Nanobody designs against the copper chaperone CopZ

The target was the bacterial copper chaperone CopZ: MAITEETLKVRGMSCNHCKMAVEKALKNLPGVSGAEVDLAAATVKVTYDPGSTDREKITGAIDRAGYAVVE

The starting binder was a nanobody: EVQLLESGGGLVQPGGSLRLSCAASGRTDSIVPMGWFRQAPGKGREFVATISYLGYTIYYGDSVKGRFTISRDNSKNTAYLQMNSLRAEDTAVYYCAAASRLSDYPYDESEYNYWGQGTQVTVSS

The site combined a helix on CopZ, carrying T59, G60, D63 and R64, with loops carrying R11 and G66 through V70. The binder's CDR1 loop met R11, CDR2 gathered around D63, and CDR3 rested on G66 and Y67. Residues are numbered sequentially along each chain, without an antibody scheme. All structures and outcomes here were computed, and none was checked by experiment.

The first design was T28V+L102Q. Binder T28 had a backbone hydrogen bond to target R11, while L102 lay against target G66 and bonded to it backbone to backbone. With these mutations, the binder was predicted to hold the target far less firmly. No reliable pose emerged to show why, and the starting sequence remained the working design.

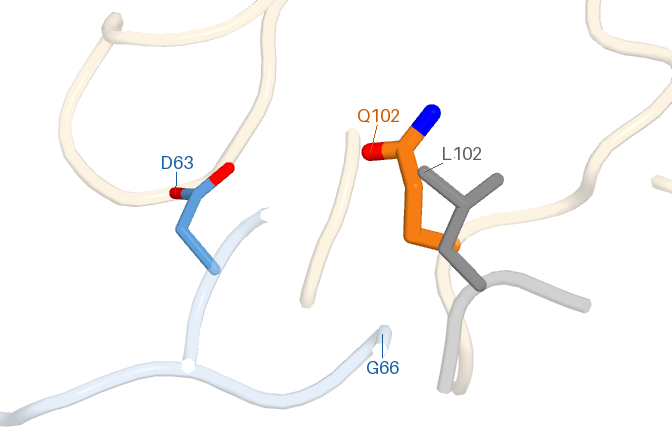
L102Q near target D63 and G66, with the old side chain in gray, the new one in orange and target residues in blue. Only one of the repeated predictions is pictured each time, with dashes for its possible hydrogen bonds; the text counts only contacts that most of the models share.

D29E+L102T changed the same leucine along with binder D29, another backbone partner of target R11. In this variant, the predicted interaction was greatly weakened, and the binder could not be placed with confidence. Threonine may have covered target G66 less well than leucine.

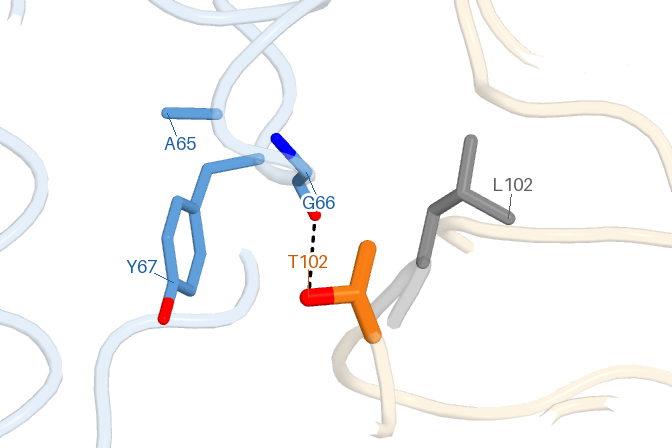
L102T beside target A65, G66 and Y67.

L54R+T57S altered CDR2, where L54 lay against target T59 and D63, with a backbone hydrogen bond to D63, and T57 grazed target D63 and R64. The pair rendered the modelled binder stickier and became the working design. R54 kept the leucine's contacts and added a hydrogen bond to the target V69 backbone, while binder Y53 gained a backbone bond to D63. S57 stayed peripheral, so arginine's longer, polar reach was the likelier cause.

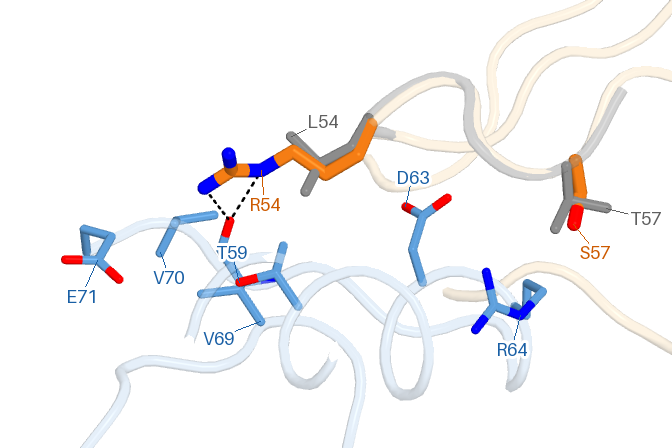
L54R+T57S with target T59, D63, R64 and V69.

R54L+S57N+L102F removed the arginine that reached target V69, changed the serine near target R64 and put a ring in place of the leucine on target G66. With these mutations, the binder was expected to hold far less firmly. Its pose was uncertain, but losing the V69 bond or crowding G66 could have contributed.

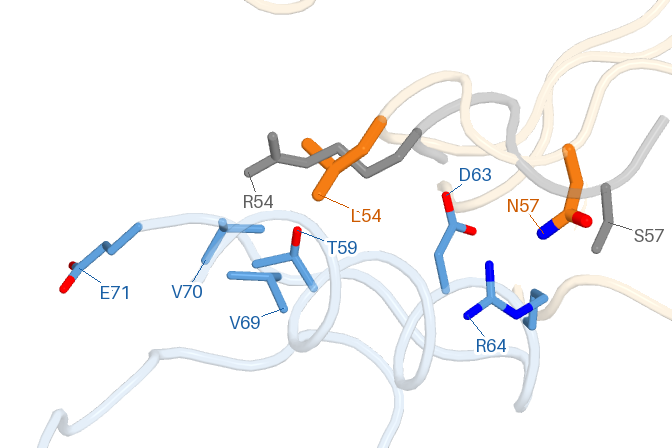
R54L+S57N with target T59, D63, R64 and V69.

D29N+I31T changed two CDR1 residues that bonded to target R11 through their backbones. In this variant, the computed interaction was much weaker, with no dependable pose. Backbone bonds can survive substitution, so the cost may have come from altered loop shape or lost negative charge near R11.

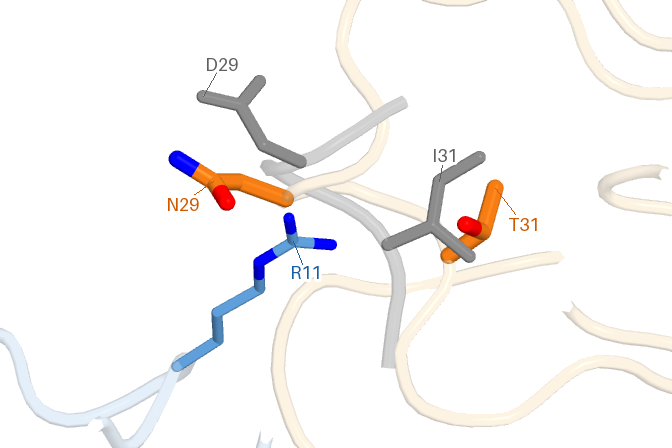
D29N+I31T beside target R11.

V32A+R101Q+L102S replaced binder V32, which sat against target R11, Y67 and A68, and the CDR3 residues resting on target Y67 and G66. The mutations left the binder far less sticky in the prediction. No clear pose formed, and since all three side chains shrank, lost packing was a plausible cause.

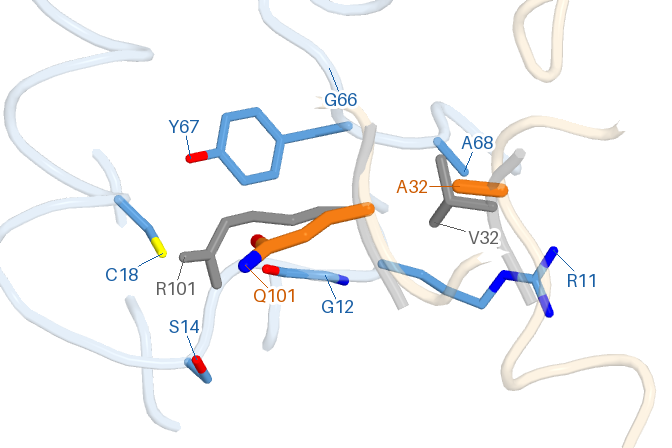
V32A+R101Q among target R11, G66, Y67 and A68.

Y53F+L102T again changed the leucine on target G66, along with binder Y53, which contacted target R11, A68 and V70 and made a backbone bond to D63. With this pair, the predicted hold was far looser and the pose unresolved. The missing hydroxyl could not be blamed separately, because L102T had already appeared in a poor design.

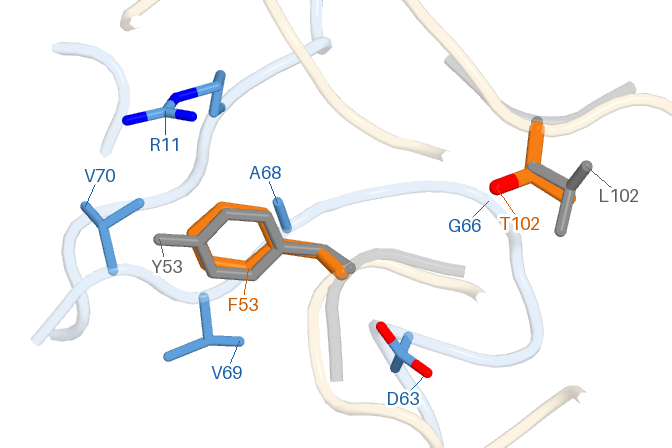
Y53F+L102T with target R11, D63, G66, A68 and V70.

I31G+Y56H+S57W changed a backbone partner of target R11 and two CDR2 residues. Binder Y56 lay against target G60 and D63 and hydrogen-bonded to target E56 and, through its backbone, to D63; binder S57 made only glancing contact. In this variant, the modelled interaction was sharply weakened. Without a trustworthy pose, a floppier CDR1, a smaller ring at 56 and excess bulk at 57 all remained possible causes.

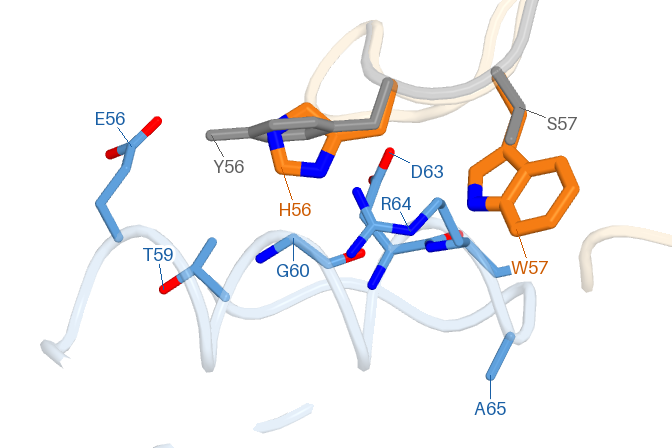
Y56H+S57W laid onto the earlier design's pose, near target E56, G60, D63 and R64.

D29S+S52N+L102K touched all three binder loops: D29 bonded to target R11, S52 hydrogen-bonded to target D63, and L102 covered target G66. Together they were predicted to make the binder much less sticky. No settled pose resulted, though asparagine may have been too long to reproduce serine's bond.

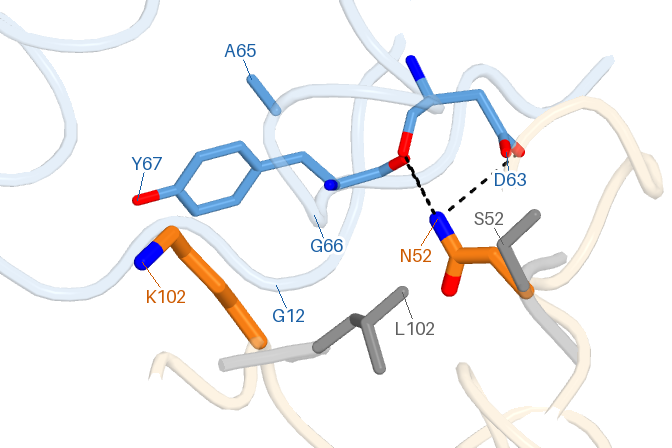
S52N+L102K with target D63, G66 and Y67.

V32I+R54L enlarged the valine against target R11, Y67 and A68 and removed the arginine bonded to target V69. With both, the binder's computed grip was far weaker and its placement uncertain. Leucine at 54 had allowed a pose in the starting design, which cast some suspicion on the extra bulk at 32.

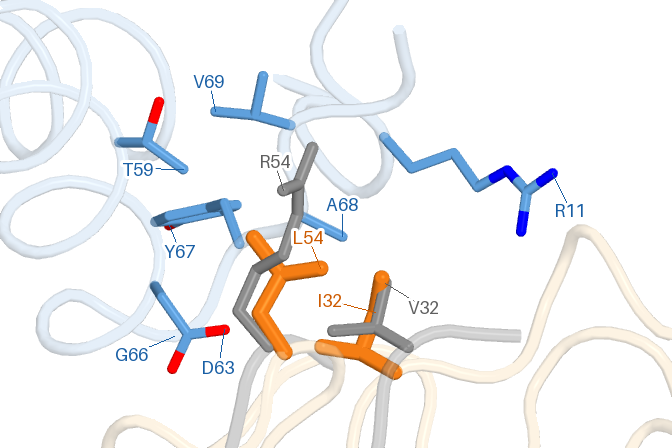
V32I+R54L with target R11, D63, Y67, A68 and V69.

V32I+Y56D paired the same valine mutation with replacement of the tyrosine on target G60 and D63. In this variant, the predicted interaction was again greatly weakened, with no reliable pose. Aspartate removed a ring and would have put negative charge near target E56 and D63, probably a poor match.

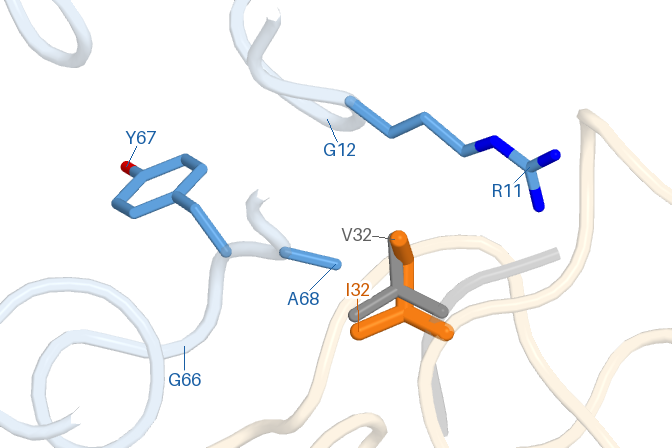
V32I among target R11, Y67 and A68.

S30E+R54Y changed binder S30, which had no lasting target contact, and R54, which touched target T59 and D63 and bonded to V69. The pair rendered the binder stickier in the prediction and was carried into the working design. Y54 kept the hydrogen bonds to D63 and the V69 backbone and now also lay against V69, while E30 brushed target R11. Tyrosine plausibly combined a hydrogen-bonding tip with a broader packing surface, although attraction between E30 and R11 may also have helped.

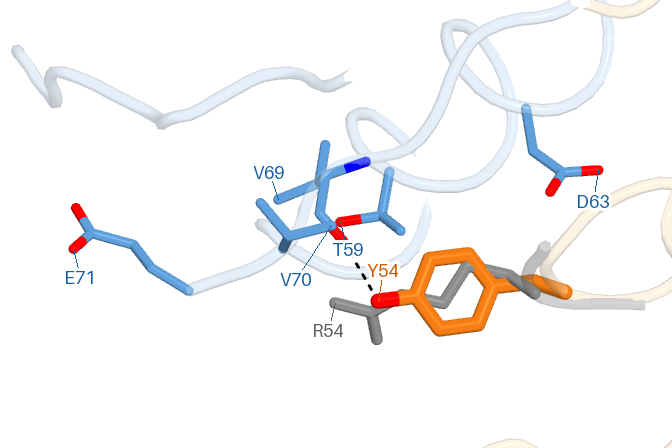
R54Y with target T59, D63 and V69.

D29E+S57E+S100H changed the aspartate bonded to target R11 and two binder serines, S57 skimming target D63 and R64 and S100 skimming target G12. With these mutations, the binder was predicted to hold more firmly, and this became the working design. E57 now rested against R64, whereas E29 lost its backbone bond and only grazed R11, and H100 stayed marginal. A glutamate beside the positive R64 was the most natural explanation, though it was not tested alone.

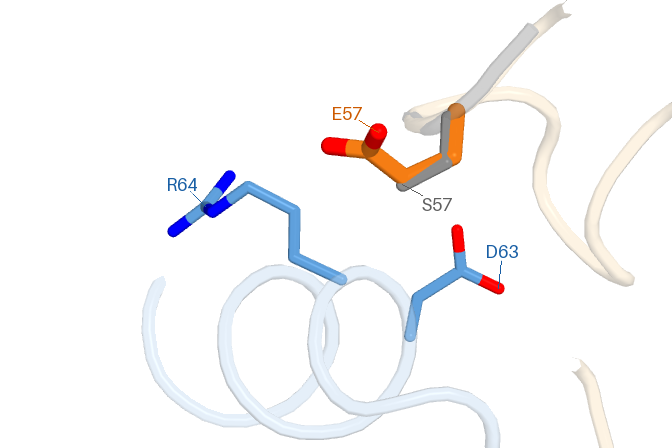
S57E beside target D63 and R64.

E29D+H100F changed two binder residues in light contact with target R11 and G12, respectively. In this variant, the modelled interaction was weakened. D29 regained its backbone bond to R11 and F100 still only brushed G12, so the contacts did not explain the loss.

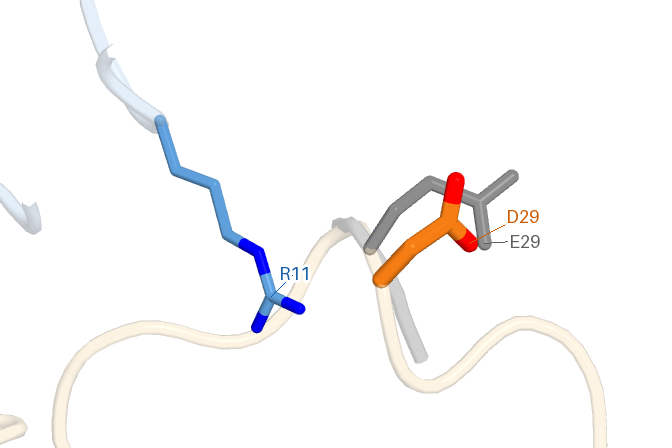
E29D beside target R11.

S52T+Y54F+L102A altered the serine bonded to target D63, the tyrosine reaching target V69 and the leucine on target G66. The mutations made the binder far less sticky in the prediction. T52 and A102 kept their predecessors' contacts, and F54 kept its packing but lost the bond to the V69 backbone. The missing hydroxyl and alanine's smaller surface were both likely costs.

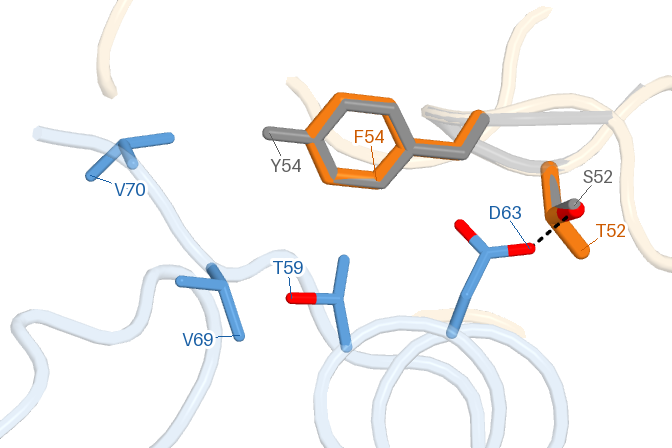
S52T+Y54F with target T59, D63 and V69.

H100P+L102T changed the CDR3 residues that skimmed target G12 and covered target G66. With this pair, the binder was expected to hold far less firmly. Yet T102 kept the G66 contacts, and binder R101 gained hydrogen bonds to target S14 and the G12 backbone. The contacts did not account for the result; strain from proline or loss of leucine's nonpolar bulk might have.

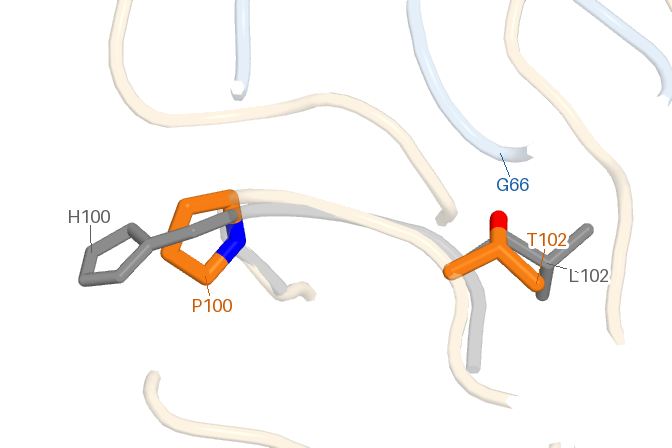
H100P+L102T near target G66.

Y53D+Y54F replaced adjacent binder tyrosines, the first on target R11, A68 and V70 and the second on target T59, D63 and V69. In this variant, the computed interaction was severely weakened and the pose undetermined. Aspartate probably gave up ring packing while bringing like charge near D63, and phenylalanine had no hydroxyl to offer V69.

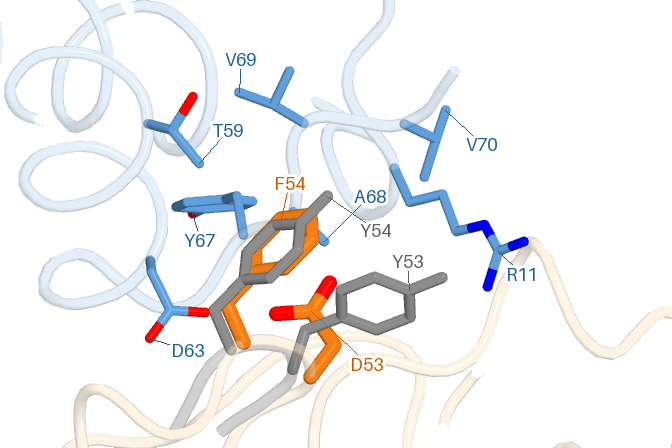
Y53D+Y54F laid onto the earlier design's pose, with target R11, D63, A68, V69 and V70.

E29W+E57Q removed the binder glutamates that grazed target R11 and lay against target R64. The pair rendered the modelled binder less sticky. W29 made a backbone bond to R11, and Q57 stayed against R64 while bonding to the target D63 and R64 backbones. The added bonds apparently did not repay the loss of negative charge near two arginines.

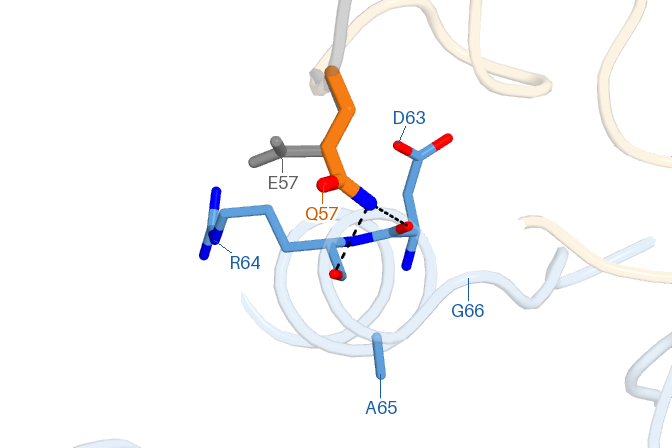
E57Q with target D63, R64, A65 and G66.

E29Q+L102D neutralized the glutamate near target R11 and charged the position covering target G66. With these mutations, the predicted hold was far weaker, and no credible pose remained. Burying a carboxylate where leucine had sat was a likely penalty.

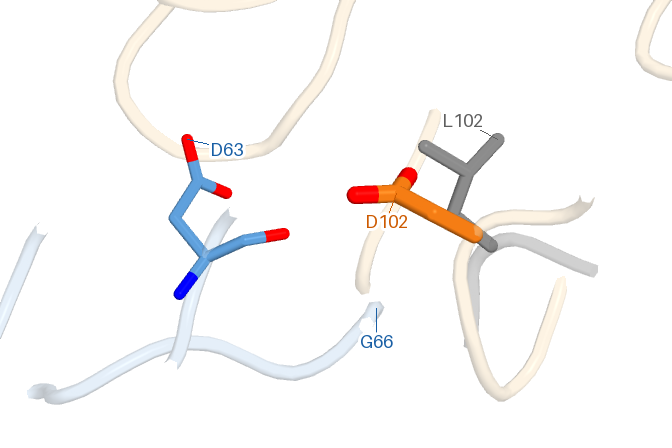
L102D near target D63 and G66.

The best design overall carried D29E+S30E+L54Y+T57E+S100H relative to the start and was predicted to bind far better, in a confidently modelled pose: EVQLLESGGGLVQPGGSLRLSCAASGRTEEIVPMGWFRQAPGKGREFVATISYYGYEIYYGDSVKGRFTISRDNSKNTAYLQMNSLRAEDTAVYYCAAAHRLSDYPYDESEYNYWGQGTQVTVSS

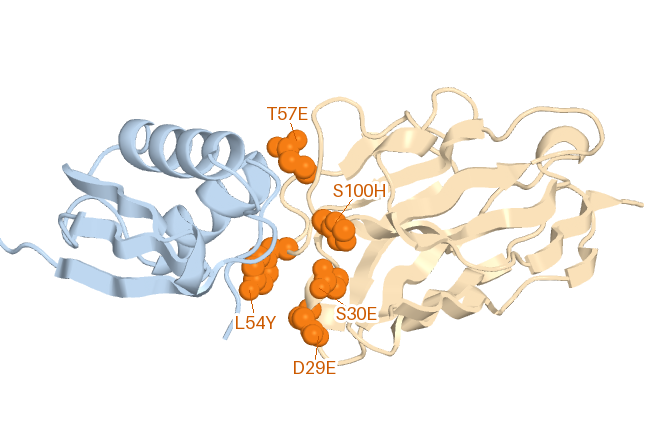
The whole final complex, with the target in pale blue, the binder in pale orange and side chains that differ from the start as orange spheres.

The predictions favored a binder whose CDR2 surrounded target D63, with a small hydroxyl side chain at 52 and backbone bonds from Y53, Y54 and Y56. Those rings also covered the target helix and neighboring loops. Binder position 54 did best with a side chain that could both pack and hydrogen-bond to the target V69 backbone, and position 57 with a glutamate against target R64. In CDR1, T28 and I31 held target R11 through their backbones, with acidic residues at 29 and 30 and a compact valine at 32. In CDR3, R101 lay on target Y67 and L102 on target G66.

The predictions argued against aspartate at binder 53 or 56, removing the hydroxyl of Y54, resizing V32 and, most consistently, replacing L102: every design that did so fared far worse, whether the substitute was small, polar, charged or aromatic. Because mutations always came in groups, each of these preferences remained an inference.